Interviewer: A proline sits just after an arginine in a helix of our target, a Fic family protein from Gammaproteobacteria, and an antibody Fv is modelled against that spot.

The target sequence is: MLKAKFWRRIDQTQLTKKQAKVLNRMLDGDFEQGINSSQYQKVAEVSRPTATRHLAHLVELGCLKSTGAGGRSTRYILNYI

The starting Fv is: VH: QVQLKESGPGLVAPSQSLSITCTVSGFSLTGYEVHWVRQPPGKGLEWLGIIYPDGEKSYDSALMSRLSISKDNSKSQVFLKMNSLQSTDTAMYYCASKSYLLSYYTVYWGQGTLVTVSA VL: DVLMTQTPLSLPVSLGDQASISCRSSQIPEYEDDKDFFEWYLQKPGQSPKLLIYKVSNRASGVPDRFSGSGSGTDFTLKISGVEAEDLGVYYCFQEFSNSGTFGGGTQLEIK

Predicted starting complex, target first:
């Protein structure tokens, strides 16, 4: 239900297959405390610089939002709104 | 418009620590990585390290025991600290960022700041 | 440790000549997209470096078409067809990998 609502809001044609793969893992309950670039890299099997580009794009599209304002490391969580 | 500007101490005595601040404008540190690069006088470019948007870092393996990179996203500042300076650390220090703004790829460099390690 | 071996170290040319600069990485690509982070820079005297080529072969904005990049795997080449006086300076290759970045040693392009 939440996964189906998420995908009705998000235009999948703007995503790479790797971005969609990671989002589906998160929608299925992985990375509940958020994902960082190293974790993204392992799931998507891309370089770290590509992982950072993919995450930034997912934030821009409204798929993810960043956390850790005031903290040392930023993590990304699903944006259900 | 994108700008990066380094601010450092100029002259530093041997064995002391170096602190340099890179102040950025025109982009958010939550979206873009920042590299640190140095150039000793008359020599080539040397990559020092990187801080990613998520705050993770990587350093040159030969220097990593002496380097620390950090940032303050709200102040748009990136910090380089290097301990145990020697005369061989005399160099122009740059910060740089790869930009994806405006649908094209480019790399912005600061103008650099010279740090001289001398008694 | 990754080493980028750049040759030649010094390249004297006459205006109008073709110049060719080679860069070799000691590390094979870990990911297919590692090639997206191979770049060439030009540093003119007294200036910060400027991007010439990104993703092995794409010219940066404002870079003349006499500059071309090629290569794959560990071997990369920058060619300049018809060298002009404004091309003088030091050329650097750069490769970013997941946890490292490395410049080549530089090639000084100078007029005979």

How should we read the results?

Designer: Every structure and outcome here is computed, not measured. HC and LC mark the antibody's heavy and light chains, each numbered sequentially, and unmarked residues are the target's. The baseline is the best design so far.

Interviewer: What happens with HC E33K, HC Y52R, LC Y31W and LC F97T together?

Designer: They are expected to reduce affinity sharply. No reliable pose emerges, so no mutation can be singled out. HC Y52 originally rests against R48 and T52, and an arginine there may repel R48.

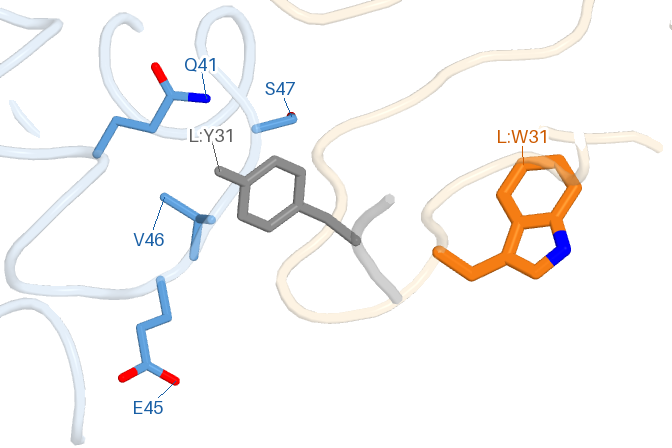
LC Y31W near Q41, E45, V46 and S47, overlaid on the earlier pose, with the old side chain gray, the new orange and target residues blue. Each close-up shows one of several predicted models, with close polar atoms joined by dashes; a bond that most other predictions lack is treated as absent in the text.

Interviewer: And HC P53R, in CDR-H2?

Designer: The calculation disfavors it. The proline lies against T52, while the variant cannot be placed with confidence. A long, charged side chain may fit poorly beside that helix.

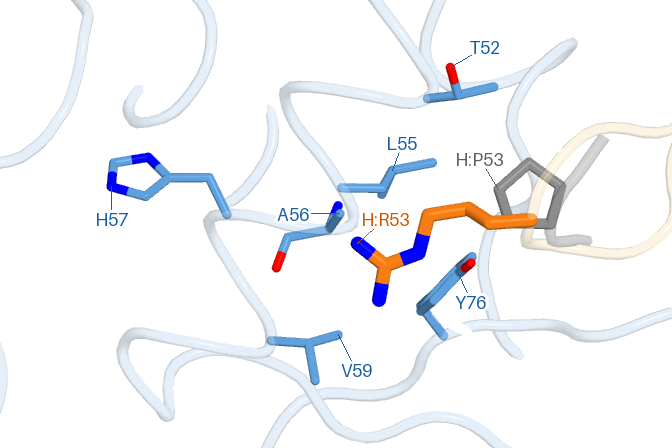
HC P53R overlaid on the earlier pose, near T52, A56 and Y76.

Interviewer: What about HC E56M, in the same loop?

Designer: It is expected to enhance affinity and becomes the baseline. Glutamate hydrogen-bonds to N36 and S38 and forms a salt bridge with R48, whereas methionine only grazes S37, S38 and R48. HC D54 gains contact with Y76, but other contacts disappear, so the interface offers no clear explanation. Methionine may cost less to remove from water.

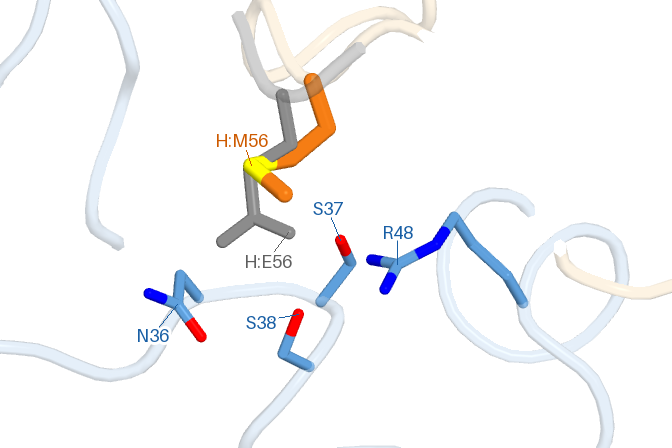
HC E56M with N36, S37, S38 and R48.

Interviewer: How do HC Y52F and LC E96Q fare?

Designer: The pair is favored by the calculation and carried forward. Phenylalanine keeps the tyrosine's contacts with R48 and T52 and adds P49, while LC Q96 stays against P49. Shedding a hydroxyl and a charge plausibly suits the nonpolar proline ring, though their contributions cannot be separated.

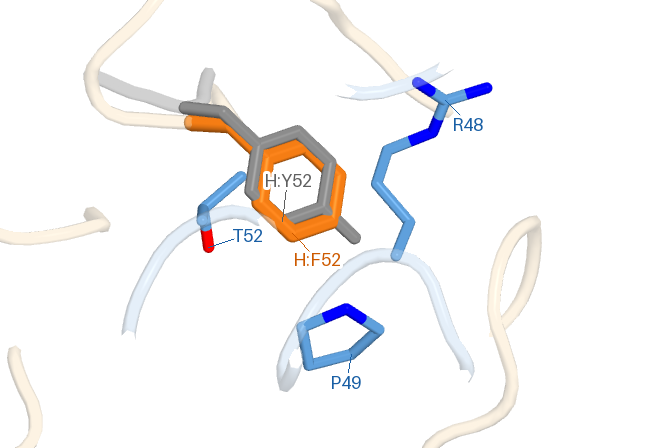
HC Y52F with R48, P49 and T52.

Interviewer: What does HC K57D do, also in CDR-H2?

Designer: It is strongly disfavored, although neither side chain holds a steady target contact. HC D54 gains a salt bridge with R48, but LC D33 loses its hydrogen bonds to S47. The charge reversal seems to act indirectly.

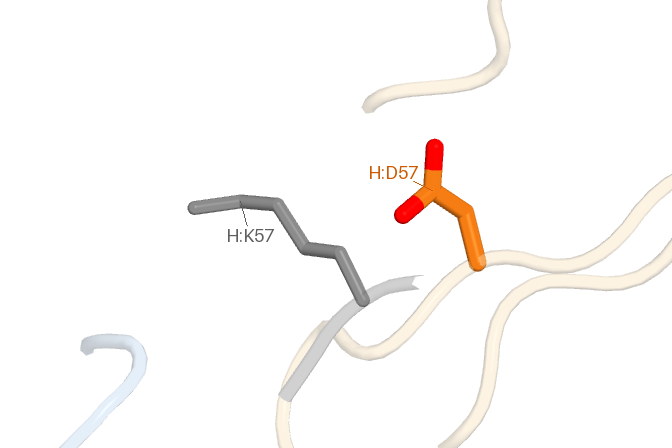
HC K57D, with no target residue close enough to draw.

Interviewer: Suppose we combine HC F52Y, LC Y31H, LC F37Y and LC Q96R.

Designer: That is expected to reduce affinity. LC Y37 gains hydrogen bonds to T50 but gives up R53, LC H31 no longer reaches E45, and HC D54 loses its backbone bond to T74. LC R96 still touches P49, though its charge may suit this arginine-rich helix poorly.

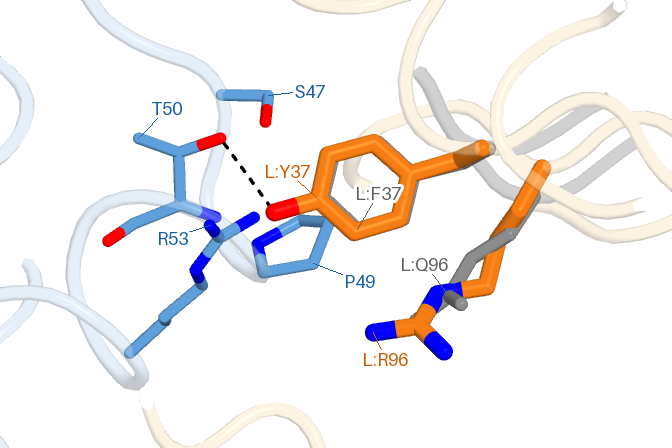
LC F37Y and LC Q96R with S47, P49, T50 and R53.

Interviewer: And HC P53Q, HC M56E, LC Y31H and LC N99I?

Designer: The calculation heavily disfavors them and finds no dependable pose. The baseline residues touch T52, R48 and the E45–S47 loop. Restoring the glutamate undoes an earlier gain, but any of the four could contribute.

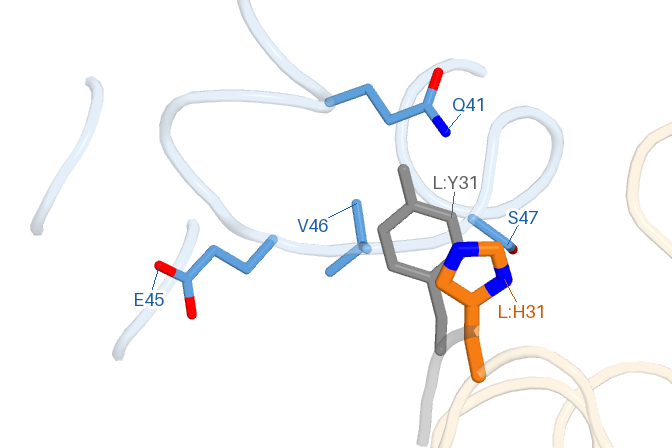
LC Y31H with Q41, E45, V46 and S47.

Interviewer: What about LC F37I alone, in CDR-L1?

Designer: It is expected to reduce affinity greatly. Phenylalanine lies against P49 and R53, and with isoleucine the pose becomes uncertain. Greasiness alone seems insufficient: a flat ring can cover both a proline and an arginine in a way a branched chain probably cannot.

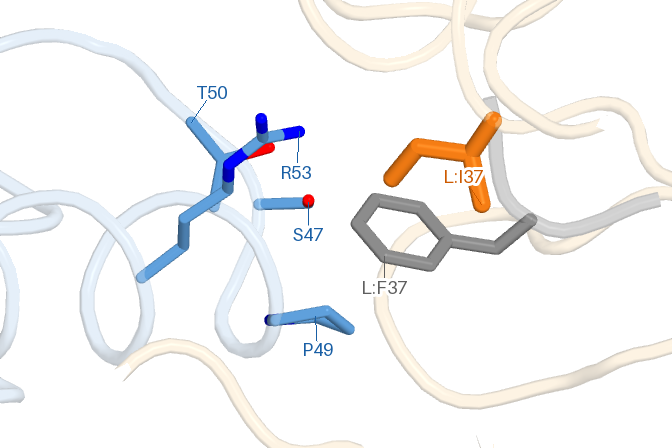
LC F37I with S47, P49, T50 and R53.

Interviewer: Take HC F52W, HC M56F, LC D33E and LC D34H.

Designer: This step is strongly disfavored, with no trustworthy pose. LC D33 normally hydrogen-bonds to T50 and to the side chain and backbone of S47. Glutamate's extra carbon could upset that geometry, or the larger HC rings could crowd R48.

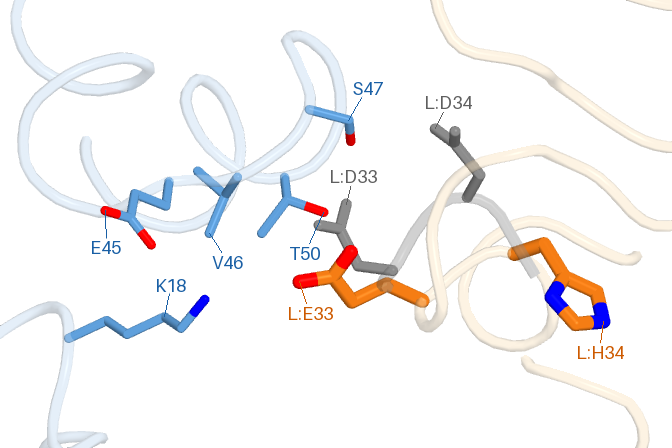
LC D33E and LC D34H with V46, S47 and T50.

Interviewer: What comes of HC D54N with HC Y100F?

Designer: Together they are expected to reduce affinity substantially. HC residue 54 trades hydrogen bonds to S37 and T74 for one backbone bond to G71, and HC P53 leaves T52. In CDR-H3, HC F100 keeps the tyrosine's contact with R53. CDR-H2 may be shifting without enough compensation.

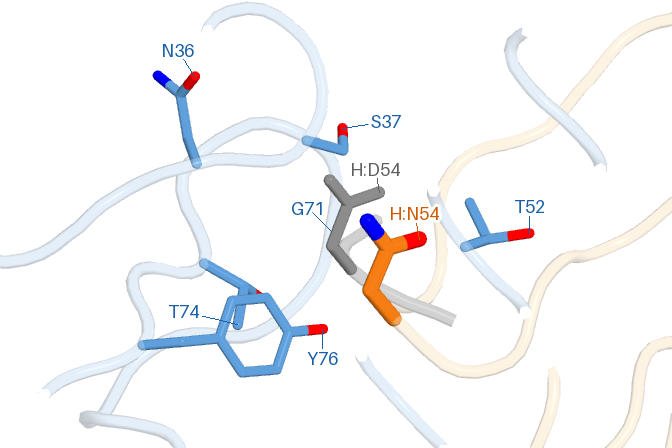
HC D54N with S37, G71, T74 and Y76.

Interviewer: And those same two, plus HC P53V and HC S99Y?

Designer: This combination is expected to enhance affinity, and all four enter the baseline. HC N54 again bonds to G71, but now HC V53 and HC F100 both reach A56. HC E33 meets R53, and HC M56 lies against G71 and R72. Valine may let the shifted loop settle, although HC Y99, with no steady target contact, could help indirectly.

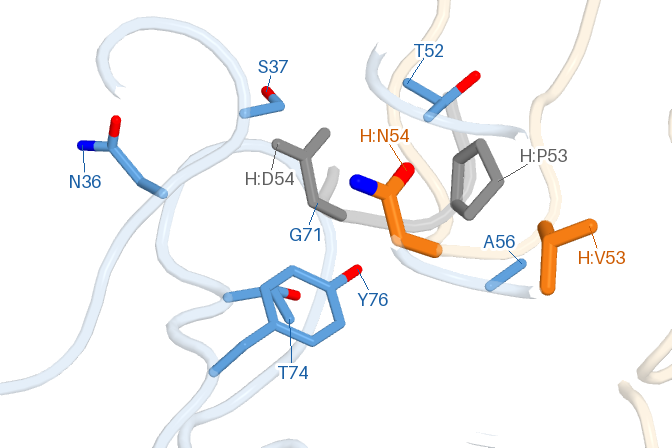
HC D54N and HC P53V with T52, A56 and G71.

Interviewer: How about HC G55S, HC K98Q, LC D33K and LC S98R?

Designer: They are heavily disfavored by the calculation, and no convincing pose remains. LC D33 and LC S98 normally hydrogen-bond around S47, R48 and T50. Putting two positive charges beside R48 is a plausible cause, though the HC mutations may matter too.

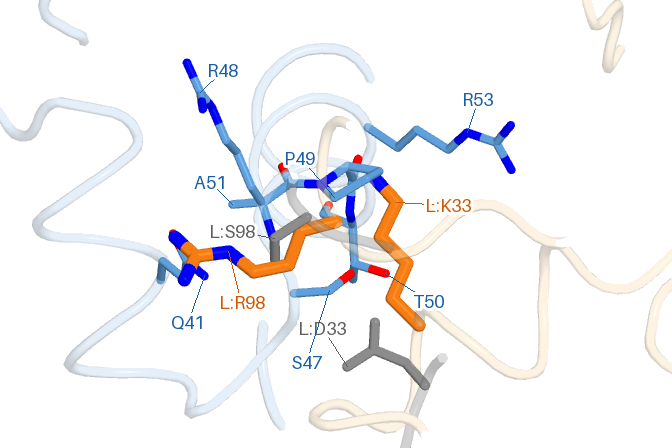
LC D33K and LC S98R overlaid on the earlier pose, near S47, R48 and T50.

Interviewer: What do HC N54M and LC S98D do?

Designer: They are expected to reduce affinity considerably. Methionine touches Y76 but loses the G71 bond. Aspartate swaps a bond to the R48 backbone for a salt bridge, while LC N99 lets go of R48 and HC F100 leaves A56. The new charge pair apparently cannot offset those losses.

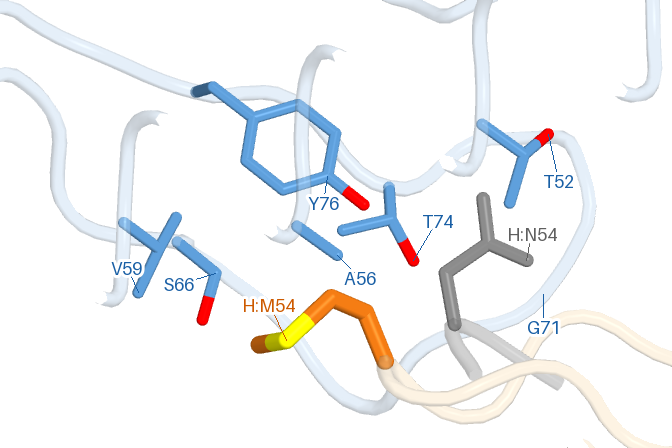
HC N54M with G71, T74 and Y76.

Interviewer: Consider HC F52W, HC M56E, LC F37E and LC Q96T.

Designer: The calculation strongly disfavors the set and cannot settle on a pose. It alters three residues touching P49 at once, along with the methionine against R48, G71 and R72. Losing the LC F37 ring is a likely contributor, given the isoleucine result.

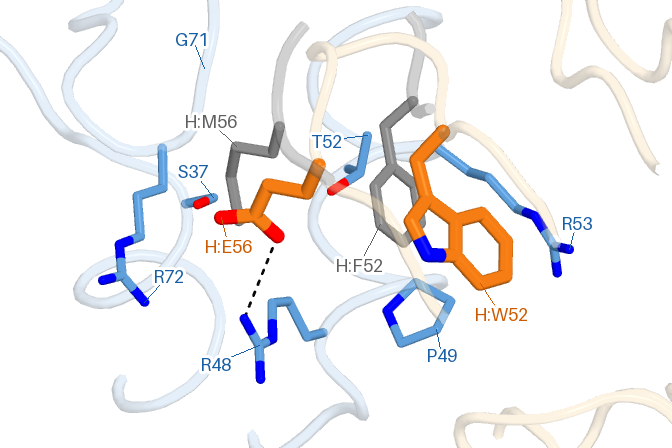
HC M56E and HC F52W with R48, P49, T52 and R72.

Interviewer: What about LC Y31W by itself, in CDR-L1?

Designer: Predicted affinity is essentially unchanged, so the tyrosine stays. Tryptophan still covers E45, V46 and S47, and touches Q41 instead of hydrogen-bonding to it. LC S98 loses its bond to R48. Either large ring seems acceptable here.

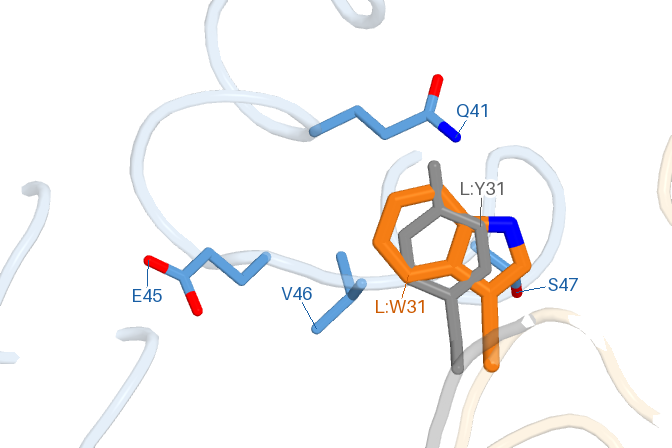
LC Y31W with Q41, E45, V46 and S47.

Interviewer: And HC L101D, in CDR-H3?

Designer: It is disfavored by the calculation. Leucine rests on H57, whereas aspartate makes no lasting contact, and HC F100 slips off A56. Nonpolar bulk seems to suit this spot, and nearby E60 may repel an acid.

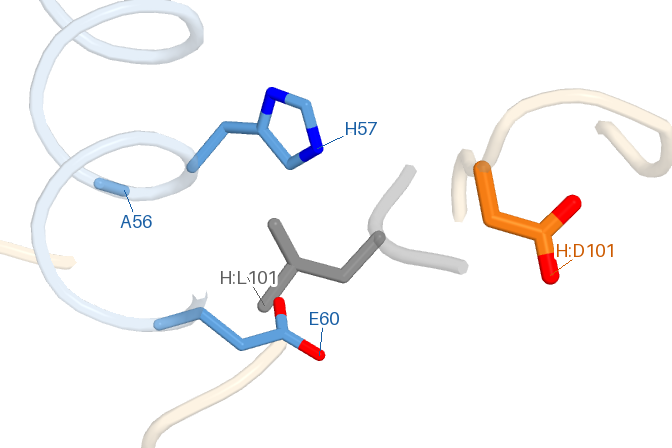
HC L101D with A56, H57 and E60.

Interviewer: Which design comes out best overall?

Designer: The one carrying HC Y52F, HC P53V, HC D54N, HC E56M, HC S99Y, HC Y100F and LC E96Q. It has a confidently modelled interface and is expected to bind far better than the start.

Its sequence is: VH: QVQLKESGPGLVAPSQSLSITCTVSGFSLTGYEVHWVRQPPGKGLEWLGIIFVNGMKSYDSALMSRLSISKDNSKSQVFLKMNSLQSTDTAMYYCASKYFLLSYYTVYWGQGTLVTVSA VL: DVLMTQTPLSLPVSLGDQASISCRSSQIPEYEDDKDFFEWYLQKPGQSPKLLIYKVSNRASGVPDRFSGSGSGTDFTLKISGVEAEDLGVYYCFQQFSNSGTFGGGTQLEIK

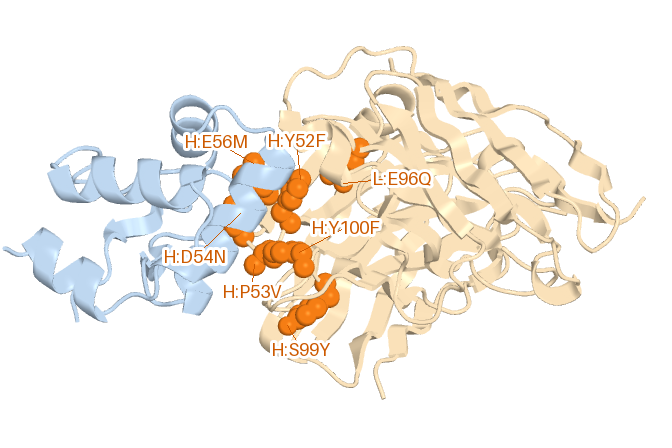
The whole final complex, with the target pale blue, the binder pale orange and side chains that differ from the start as orange spheres.

Interviewer: So what does this target want from a binder?

Designer: The predictions favor uncharged cover around P49, from HC F52, LC Q96 and especially the ring of LC F37. Further along, they favor nonpolar side chains: HC V53 and HC F100 at A56, and HC L101 at H57, with HC E33 forming a salt bridge to R53. The E45–S47 loop takes a large aromatic at LC position 31, and LC D33 supplies a short acid for S47 and T50. LC S98 and LC N99 hydrogen-bond to R48, while HC M56 and HC N54 meet the G71 loop, the asparagine being favored only alongside its companion mutations.

The calculations argue against losing the LC F37 ring, placing acids at HC positions 56, 57 or 101, and probably adding positive charge near the target's arginines. An extra salt bridge to R48 is no guarantee of better predicted affinity.